# Reading a nanobody's interface with RsfS

The target is ribosomal silencing factor RsfS from Chloroflexota: MNTRWRHSLDALELARHIVDVVEDNKAQDIVLLDLRPDTVIADFFVICNGSSDRQLRALTDYIREGLKEDYKVRPFAVEGKPESGWVLLDYGDVVVHIFTAEQREFYGLESLWGEVANVLLSIQ

The binder starts as this nanobody: QLQLVESGGGLVQAGGSMRLSCAASGSISNSLMGWHRQAPGKQRELVAAIVYRVTYYDDSVKGRFTISRDNTKNTVYLQMNSLKVEDTAVYYCARKDSGDSMKEYWGQGTQVTVSS

Structure prediction before any mutation:
Amino acid sequence: MNTRWRHSLDALELARHIVDVVEDNKAQDIVLLDLRPDTVIADFFVICNGSSDRQLRALTDYIREGLKEDYKVRPFAVEGKPESGWVLLDYGDVVVHIFTAEQREFYGLESLWGEVANVLLSIQ
Amino acid sequence: QLQLVESGGGLVQAGGSMRLSCAASGSISNSLMGWHRQAPGKQRELVAAIVYRVTYYDDSVKGRFTISRDNTKNTVYLQMNSLKVEDTAVYYCARKDSGDSMKEYWGQGTQVTVSS
């Protein structure tokens, strides 16, 4: 039996808010993927690019600070480093991937889940 | 320099189980790790992948195969249950790194044969 405790926050609402935050802060090639019902790990991926290590760090901070301020939510984990060109923020039902363009193409995560997920939103 | 060595393959009856291992010569904690397979006369296809705690499975193996990793042993596993004859293939471990060179690494493969 899979039981989750969730108080007051809808996963799609959270994912769309994250999209708004990264778009407002000049992230590029933003994609929101709906992974339901095919996964037990997350409901949504948000994938986007930053132009530099510095922007990856900034986007990470904007998401964390914005969600804390607006929803009182902290990530369960932040993995990777801006210097590596890939940062992952784990909000449980929503997982955020922030890449440099080269790292996004190299890892190809979007292609991995693109066959099984619905693209809800794509912003260039 | 970095090497990936697969093991655990062999002959198994349909409906059976098998666990594949992929031992890396270096740390895998910041890597995208994957299992691919290639049946005779077919193209190599991705079966499962893992990065941090996030996993991917091809539809043909979903619910039957489980990818996992042990970063302390630098090893990735593929637990294969309810095996079908169609799962017969050479299974390859792959690694993608974001380090300085952005290199893709492949093992030599391990044969899995599922008999009816």

The site spans target strands, where hydrophobic Phe45, Trp86 and Leu88 lie near acidic Glu79 and Asp90, and a helical region carrying Gln103, Phe106, Tyr107, Leu109, Leu112 and Trp113. Target loops add Ile41, Gly80 and Gly92. Numbering is sequential along each chain, not by an antibody scheme.

All structures and binding outcomes here are computed predictions, untested by experiment. Each step alters the template, the best design so far. At first this is the starting nanobody, which the model cannot place reliably on the target.

## The binder's loops and the target's strands

What does N30M do in CDR1? Predicted binding is far stronger, and the variant becomes the template. The nanobody now has a defined position, with Met30 against the target's Glu79, Gly80 and Trp86 and its backbone hydrogen-bonded to target Tyr107. A flexible, nonpolar side chain probably suits the tryptophan ring better than a short amide.

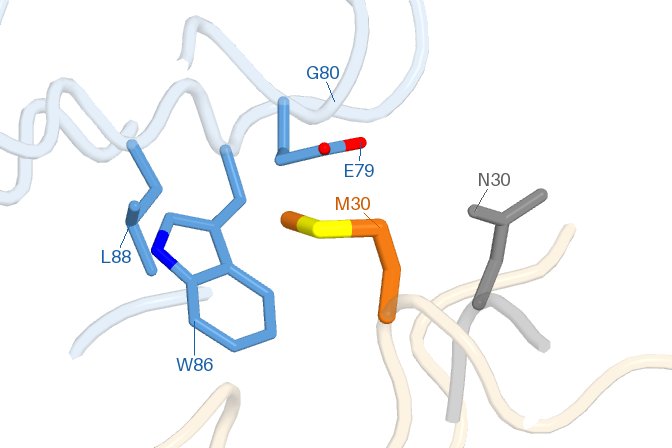
N30M beside target Glu79, Gly80 and Trp86, with the old side chain gray, the new one orange and target residues blue. Here and below, any dashes link polar atoms that lie close in one sampled model; the discussion ignores those that don't recur across predictions.

How does Y52F + D97V, in CDR2 and CDR3, fare? It is predicted to weaken binding, so the template stays. Phe52 still meets target Glu79, Leu88 and Asp90, but lacks the hydroxyl that bonds to Asp90. Binder position 97 only grazes the target either way, making the lost bond the likelier cause.

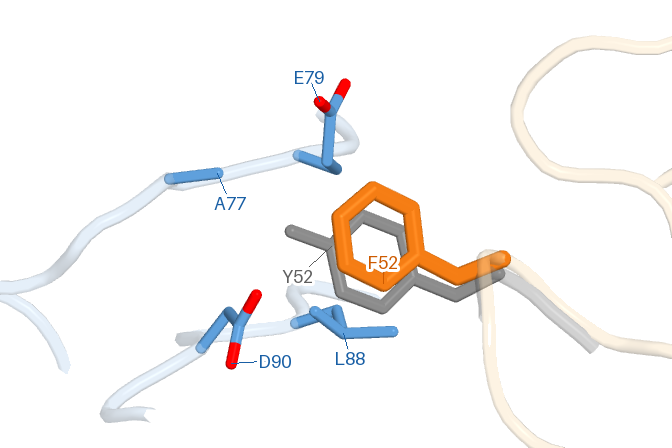
Y52F near target Glu79, Leu88 and Asp90.

What follows from R53L + T55P + S98G in the same loops? The predicted effect is strongly positive, and all three changes enter the template. Leu53 gives up arginine's salt bridge to target Asp90 and its hydrogen bonds to the target backbone at Ile41 and Gly92. Pro55 trades a backbone bond to target Trp113 for contact with Ile41, while Gly98 keeps the backbone bond to target Tyr107. Binder Val51 also gains contact with target Leu109. This step alone cannot divide the credit.

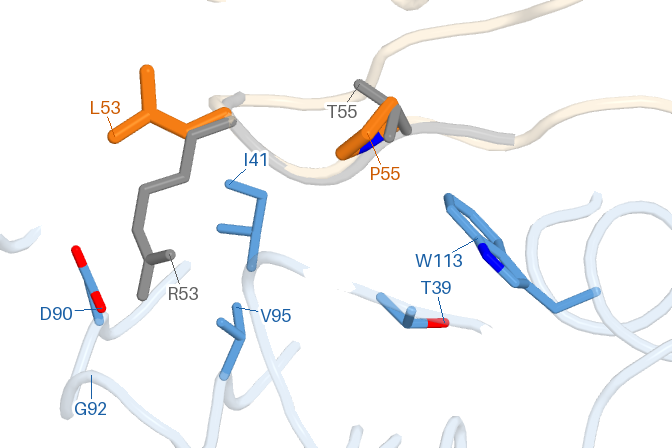
R53L and T55P among target Ile41, Asp90, Gly92 and Trp113.

What happens with V51L in CDR2? The variant is less likely to bind, by the model, and is set aside. Val51 rests against target Trp86, Leu109 and Trp113, whereas leucine loses Trp113. Binder Leu32 and Pro55 gain contacts without making up the difference, suggesting that the smaller valine fits this patch better.

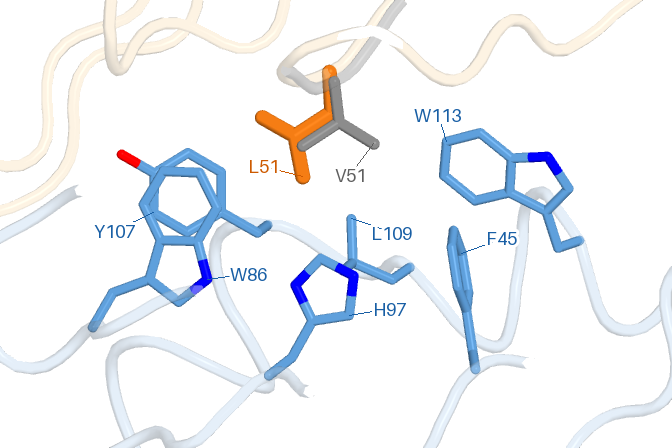
V51L with target Trp86, Leu109 and Trp113.

Where does A49V + Y52D + M102Y lead? Predicted binding is weaker, and the template is kept. Val49 retains contact with target Leu112, and Tyr102 in CDR3 adds a hydrogen bond to target Gln103. Asp52, however, brings negative charge close to target Glu79 and Asp90, a plausible source of repulsion. Binder Met30 also loses its backbone bond to target Tyr107.

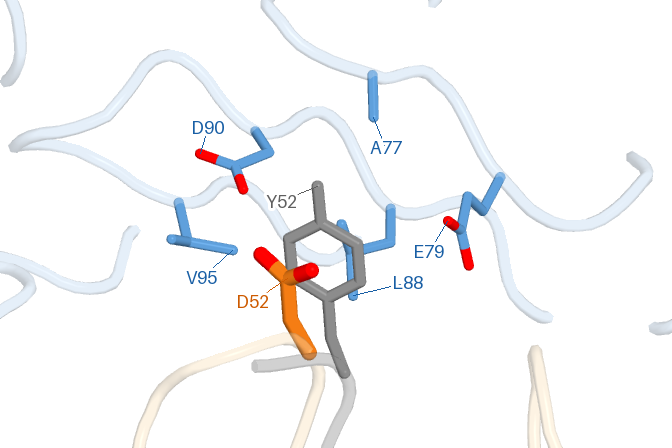
Y52D beside target Glu79, Leu88 and Asp90.

What about M30G + V54L + M102Y, with a change in each CDR? This set is predicted to be very harmful and is dropped. The model can no longer settle on a placement. Glycine removes the side chain lying against target Trp86, and Leu54 enlarges a residue that meets target Phe45 and Trp113. Either could matter, and Tyr102 cannot be cleared.

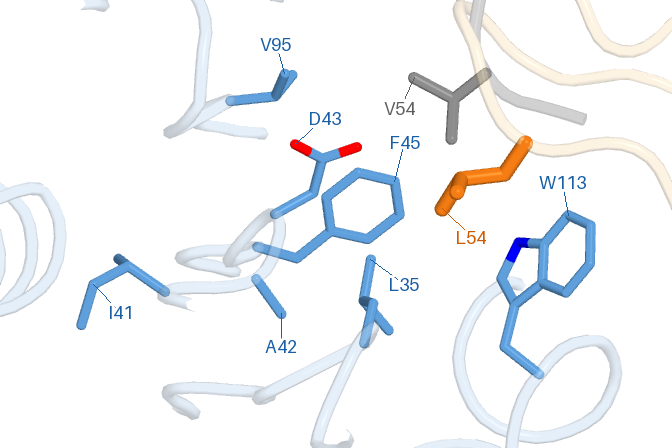
V54L near target Ile41, Phe45 and Trp113.

How does Y52L compare on its own? It is predicted to weaken binding greatly, so Tyr52 stays. Leucine touches target Leu88 and Asp90 but loses both the Glu79 contact and the hydrogen bond to Asp90. Hydrophobic bulk alone seems a poor substitute for a ring tipped with a hydroxyl.

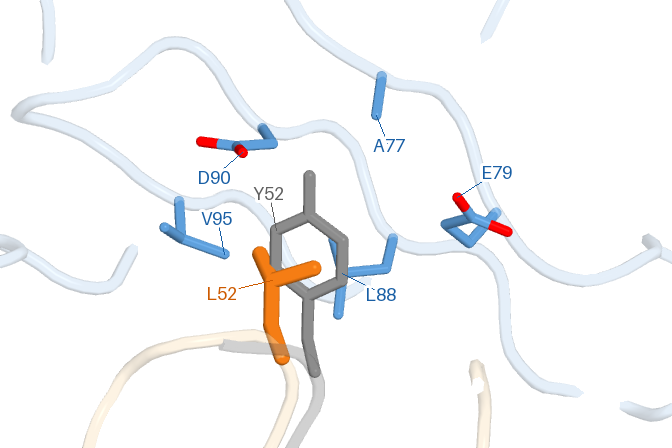
Y52L with target Glu79, Leu88 and Asp90.

What comes of Y52I + M102I? Predicted binding is much weaker, and neither change is kept. Ile52 lies against target Glu79 and Leu88 but no longer reaches Asp90, while Ile102 holds target Phe106 and loses Gln103. Both replacements have less reach, and both may contribute.

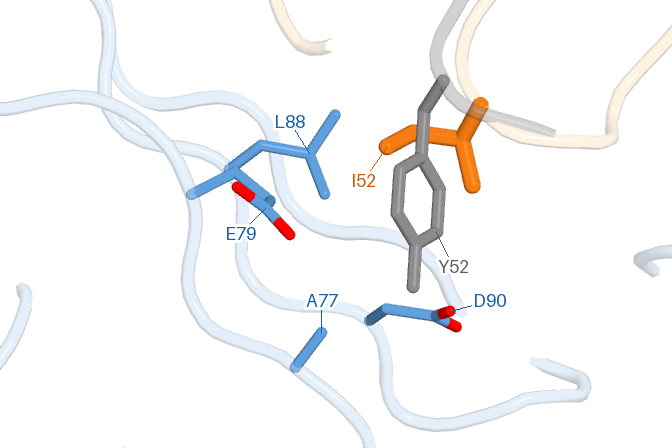
Y52I near target Glu79, Leu88 and Asp90.

## Across the strands and the helical region

What is the effect of M30N + L32F + V51F? The predicted effect is strongly negative, leaving the template as it is. The nanobody shifts, and its positions 30 and 32 lose stable contact with the target. Phe51 meets target Trp86 and Leu88 but leaves Leu109 and Trp113. Binder Tyr52 loses its bond to target Asp90, and binder Val54 parts from target Trp113. Added bulk and the missing methionine may share the blame.

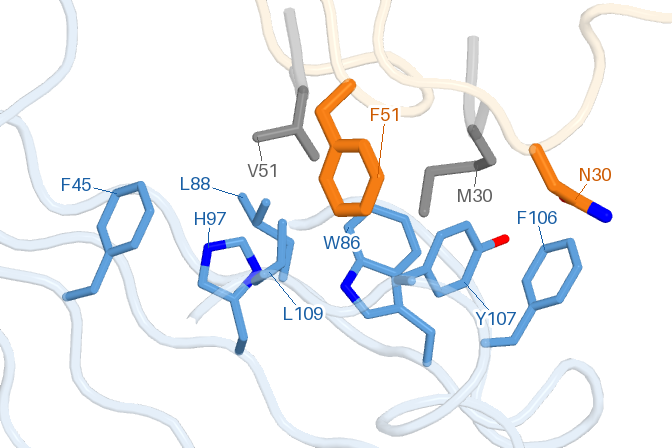
V51F and M30N among target Trp86, Leu88, Tyr107 and Leu109.

How does CDR3 respond to G98M + G99L? By the model, the variant is far less likely to bind, so both glycines remain. Met98 keeps the backbone bond to target Tyr107 and adds contact with Ser84, but Leu99 loses the backbone bond to target Gln103. The loop may need the compactness or backbone freedom of glycine.

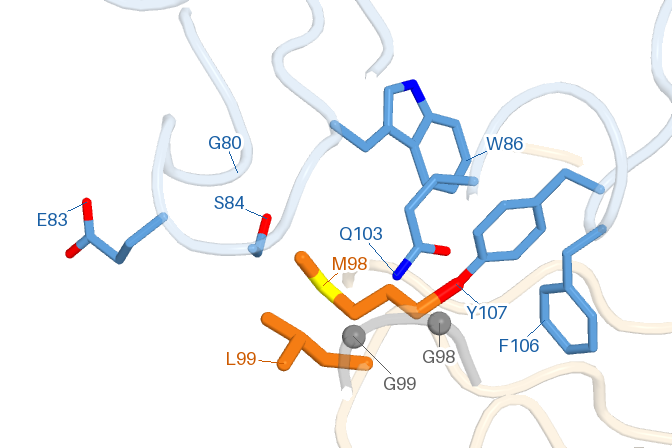
G98M and G99L beside target Ser84, Gln103 and Tyr107.

What does Y52L + L53N + Y56K do to CDR2? The trio is predicted to be very harmful and is discarded. No reliable arrangement of the complex emerges. Y52L is already costly alone, and lysine puts a charge where binder Tyr56 lies against hydrophobic target Leu112, Trp113 and Val116. Binder Leu53 has only a light touch on target Ile41 to lose.

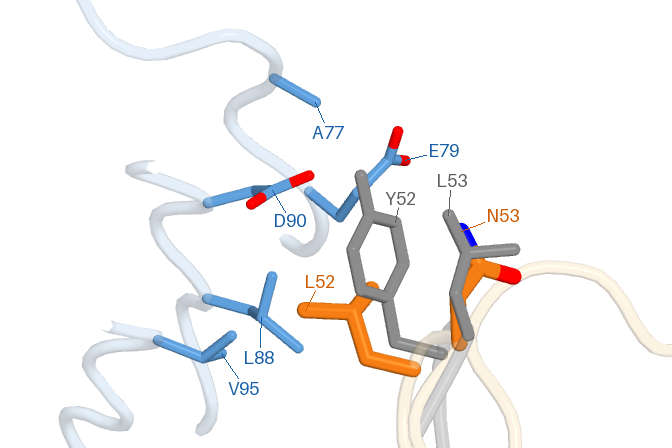
Y52L and L53N, laid onto the template's pose, near target Glu79, Leu88 and Asp90.

How does M30N + P55T + G99F turn out? Predicted binding is far weaker, and the template stands. The placement becomes uncertain, so new contacts cannot be read. The changes affect the binder's contacts with target Trp86, Ile41 and Gln103 at once, and their effects cannot be separated.

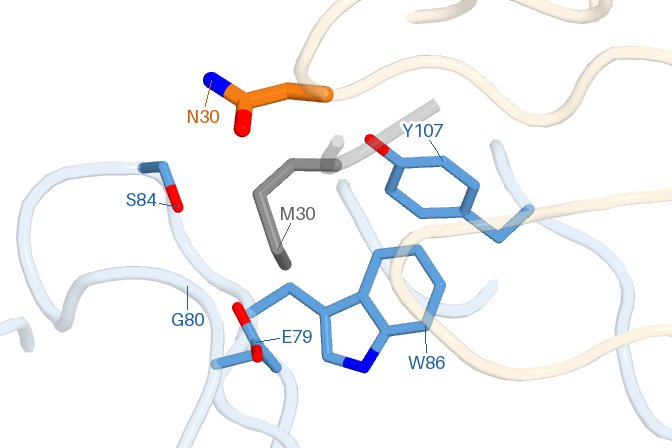
M30N with target Glu79, Gly80, Trp86 and Tyr107.

And what of M30N + M102Y? The pair is predicted to weaken binding sharply and is not adopted. Again the model finds no dependable placement. An earlier variant carrying Tyr102 alongside Met30 does stay seated, which points toward losing methionine's contacts with target Glu79, Gly80 and Trp86 as the larger problem.

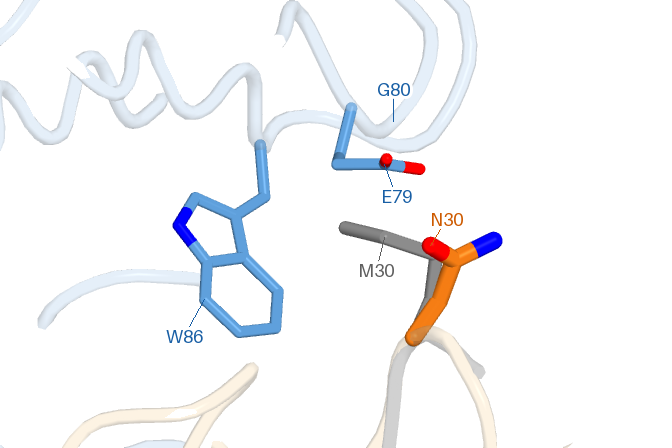
M30N, overlaid on the template's pose, beside target Glu79, Gly80 and Trp86.

## Around the target's Asp90 and Tyr107

What results from L53R + D97Q? It is predicted to strengthen binding, and both changes join the template. Where leucine only brushes target Ile41, Arg53 hydrogen-bonds to the target backbone at Ile41 and Gly92 and forms a salt bridge with Asp90. Gln97, like aspartate, merely skims target Phe106 and Tyr107. Arginine is the likelier contributor, though removing aspartate's charge could also matter.

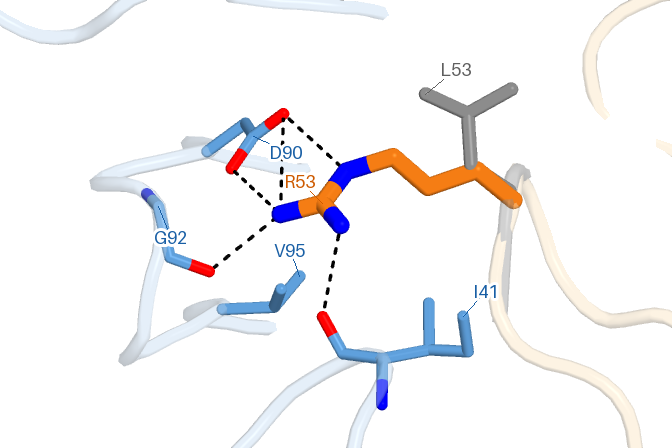
L53R among target Ile41, Asp90 and Gly92.

What does G98M do by itself? The predicted effect is large and negative, so Gly98 is retained. Methionine keeps the backbone bond to target Tyr107 and adds contact with Ser84, Trp86 and Tyr107. These contacts do not explain the decline; strain in the loop is one possibility.

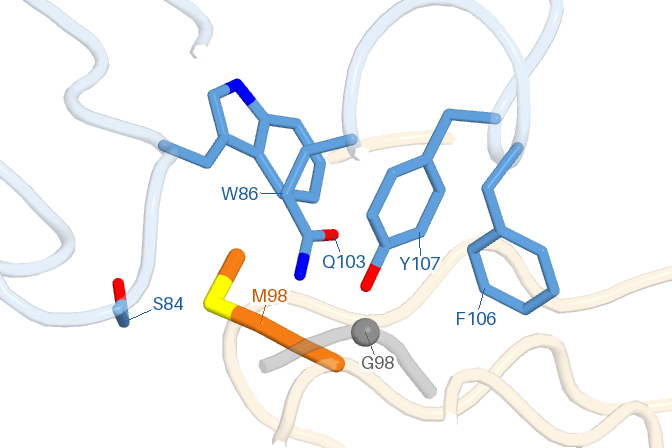
G98M near target Ser84, Trp86 and Tyr107.

How does G98S compare with the template? Predicted binding is weaker, and glycine stays. Serine adds hydrogen bonds to target Gln103 and Tyr107 and nestles against Phe106 and Tyr107, but binder Gly99 loses its backbone bond to Gln103. Together with the methionine result, this suggests that a side chain here disturbs the loop, and a larger one more so.

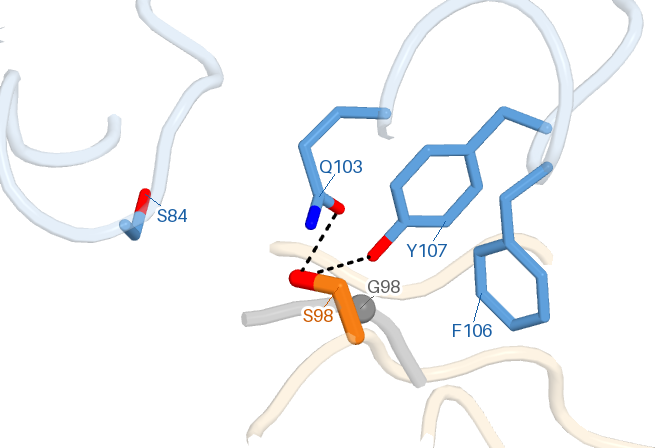
G98S beside target Gln103, Phe106 and Tyr107.

What about S31G in CDR1? It is predicted to be harmless but no real help, so the template keeps Ser31. Serine makes only glancing contact with target Trp86, and glycine with Trp86 and Tyr107, so this side chain appears to contribute little.

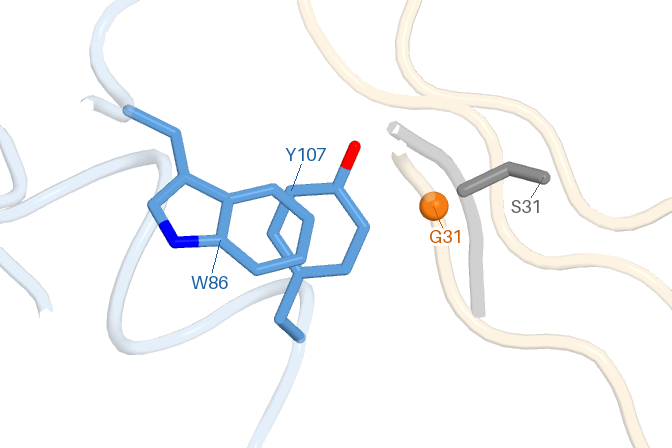
S31G with target Trp86 and Tyr107.

## The interface as a whole

The best design overall carries N30M + T55P + D97Q + S98G, with a confidently modelled interface and far stronger predicted binding than the start.

Its sequence is: QLQLVESGGGLVQAGGSMRLSCAASGSISMSLMGWHRQAPGKQRELVAAIVYRVPYYDDSVKGRFTISRDNTKNTVYLQMNSLKVEDTAVYYCARKQGGDSMKEYWGQGTQVTVSS

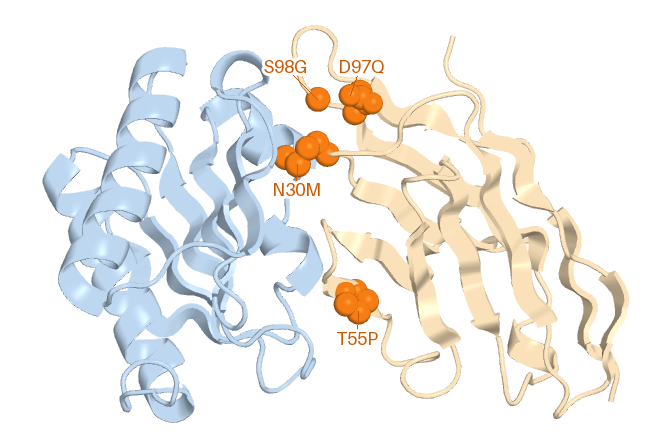
The final complex, with the target pale blue, the binder pale orange and side chains that differ from the start as orange spheres.

Against this target, the predictions favor a closely fitted hydrophobic center. Binder Met30 and Val51 cover target Trp86, while binder Val51, Val54 and Tyr56 gather around target Trp113. Binder Pro55 meets target Ile41, though its separate worth is untested. At the target's acidic Asp90, the predictions favor a hydrogen-bonding tyrosine at binder position 52 and, probably, a positively charged arginine at 53. In CDR3 they favor glycine at 98, and perhaps 99, with the backbone bonding to target Tyr107 and Gln103.

They disfavor asparagine at binder position 30, anything tried that is larger than valine at 51, an acidic or purely hydrophobic residue at 52, and an added side chain at 98, even one that makes new contacts.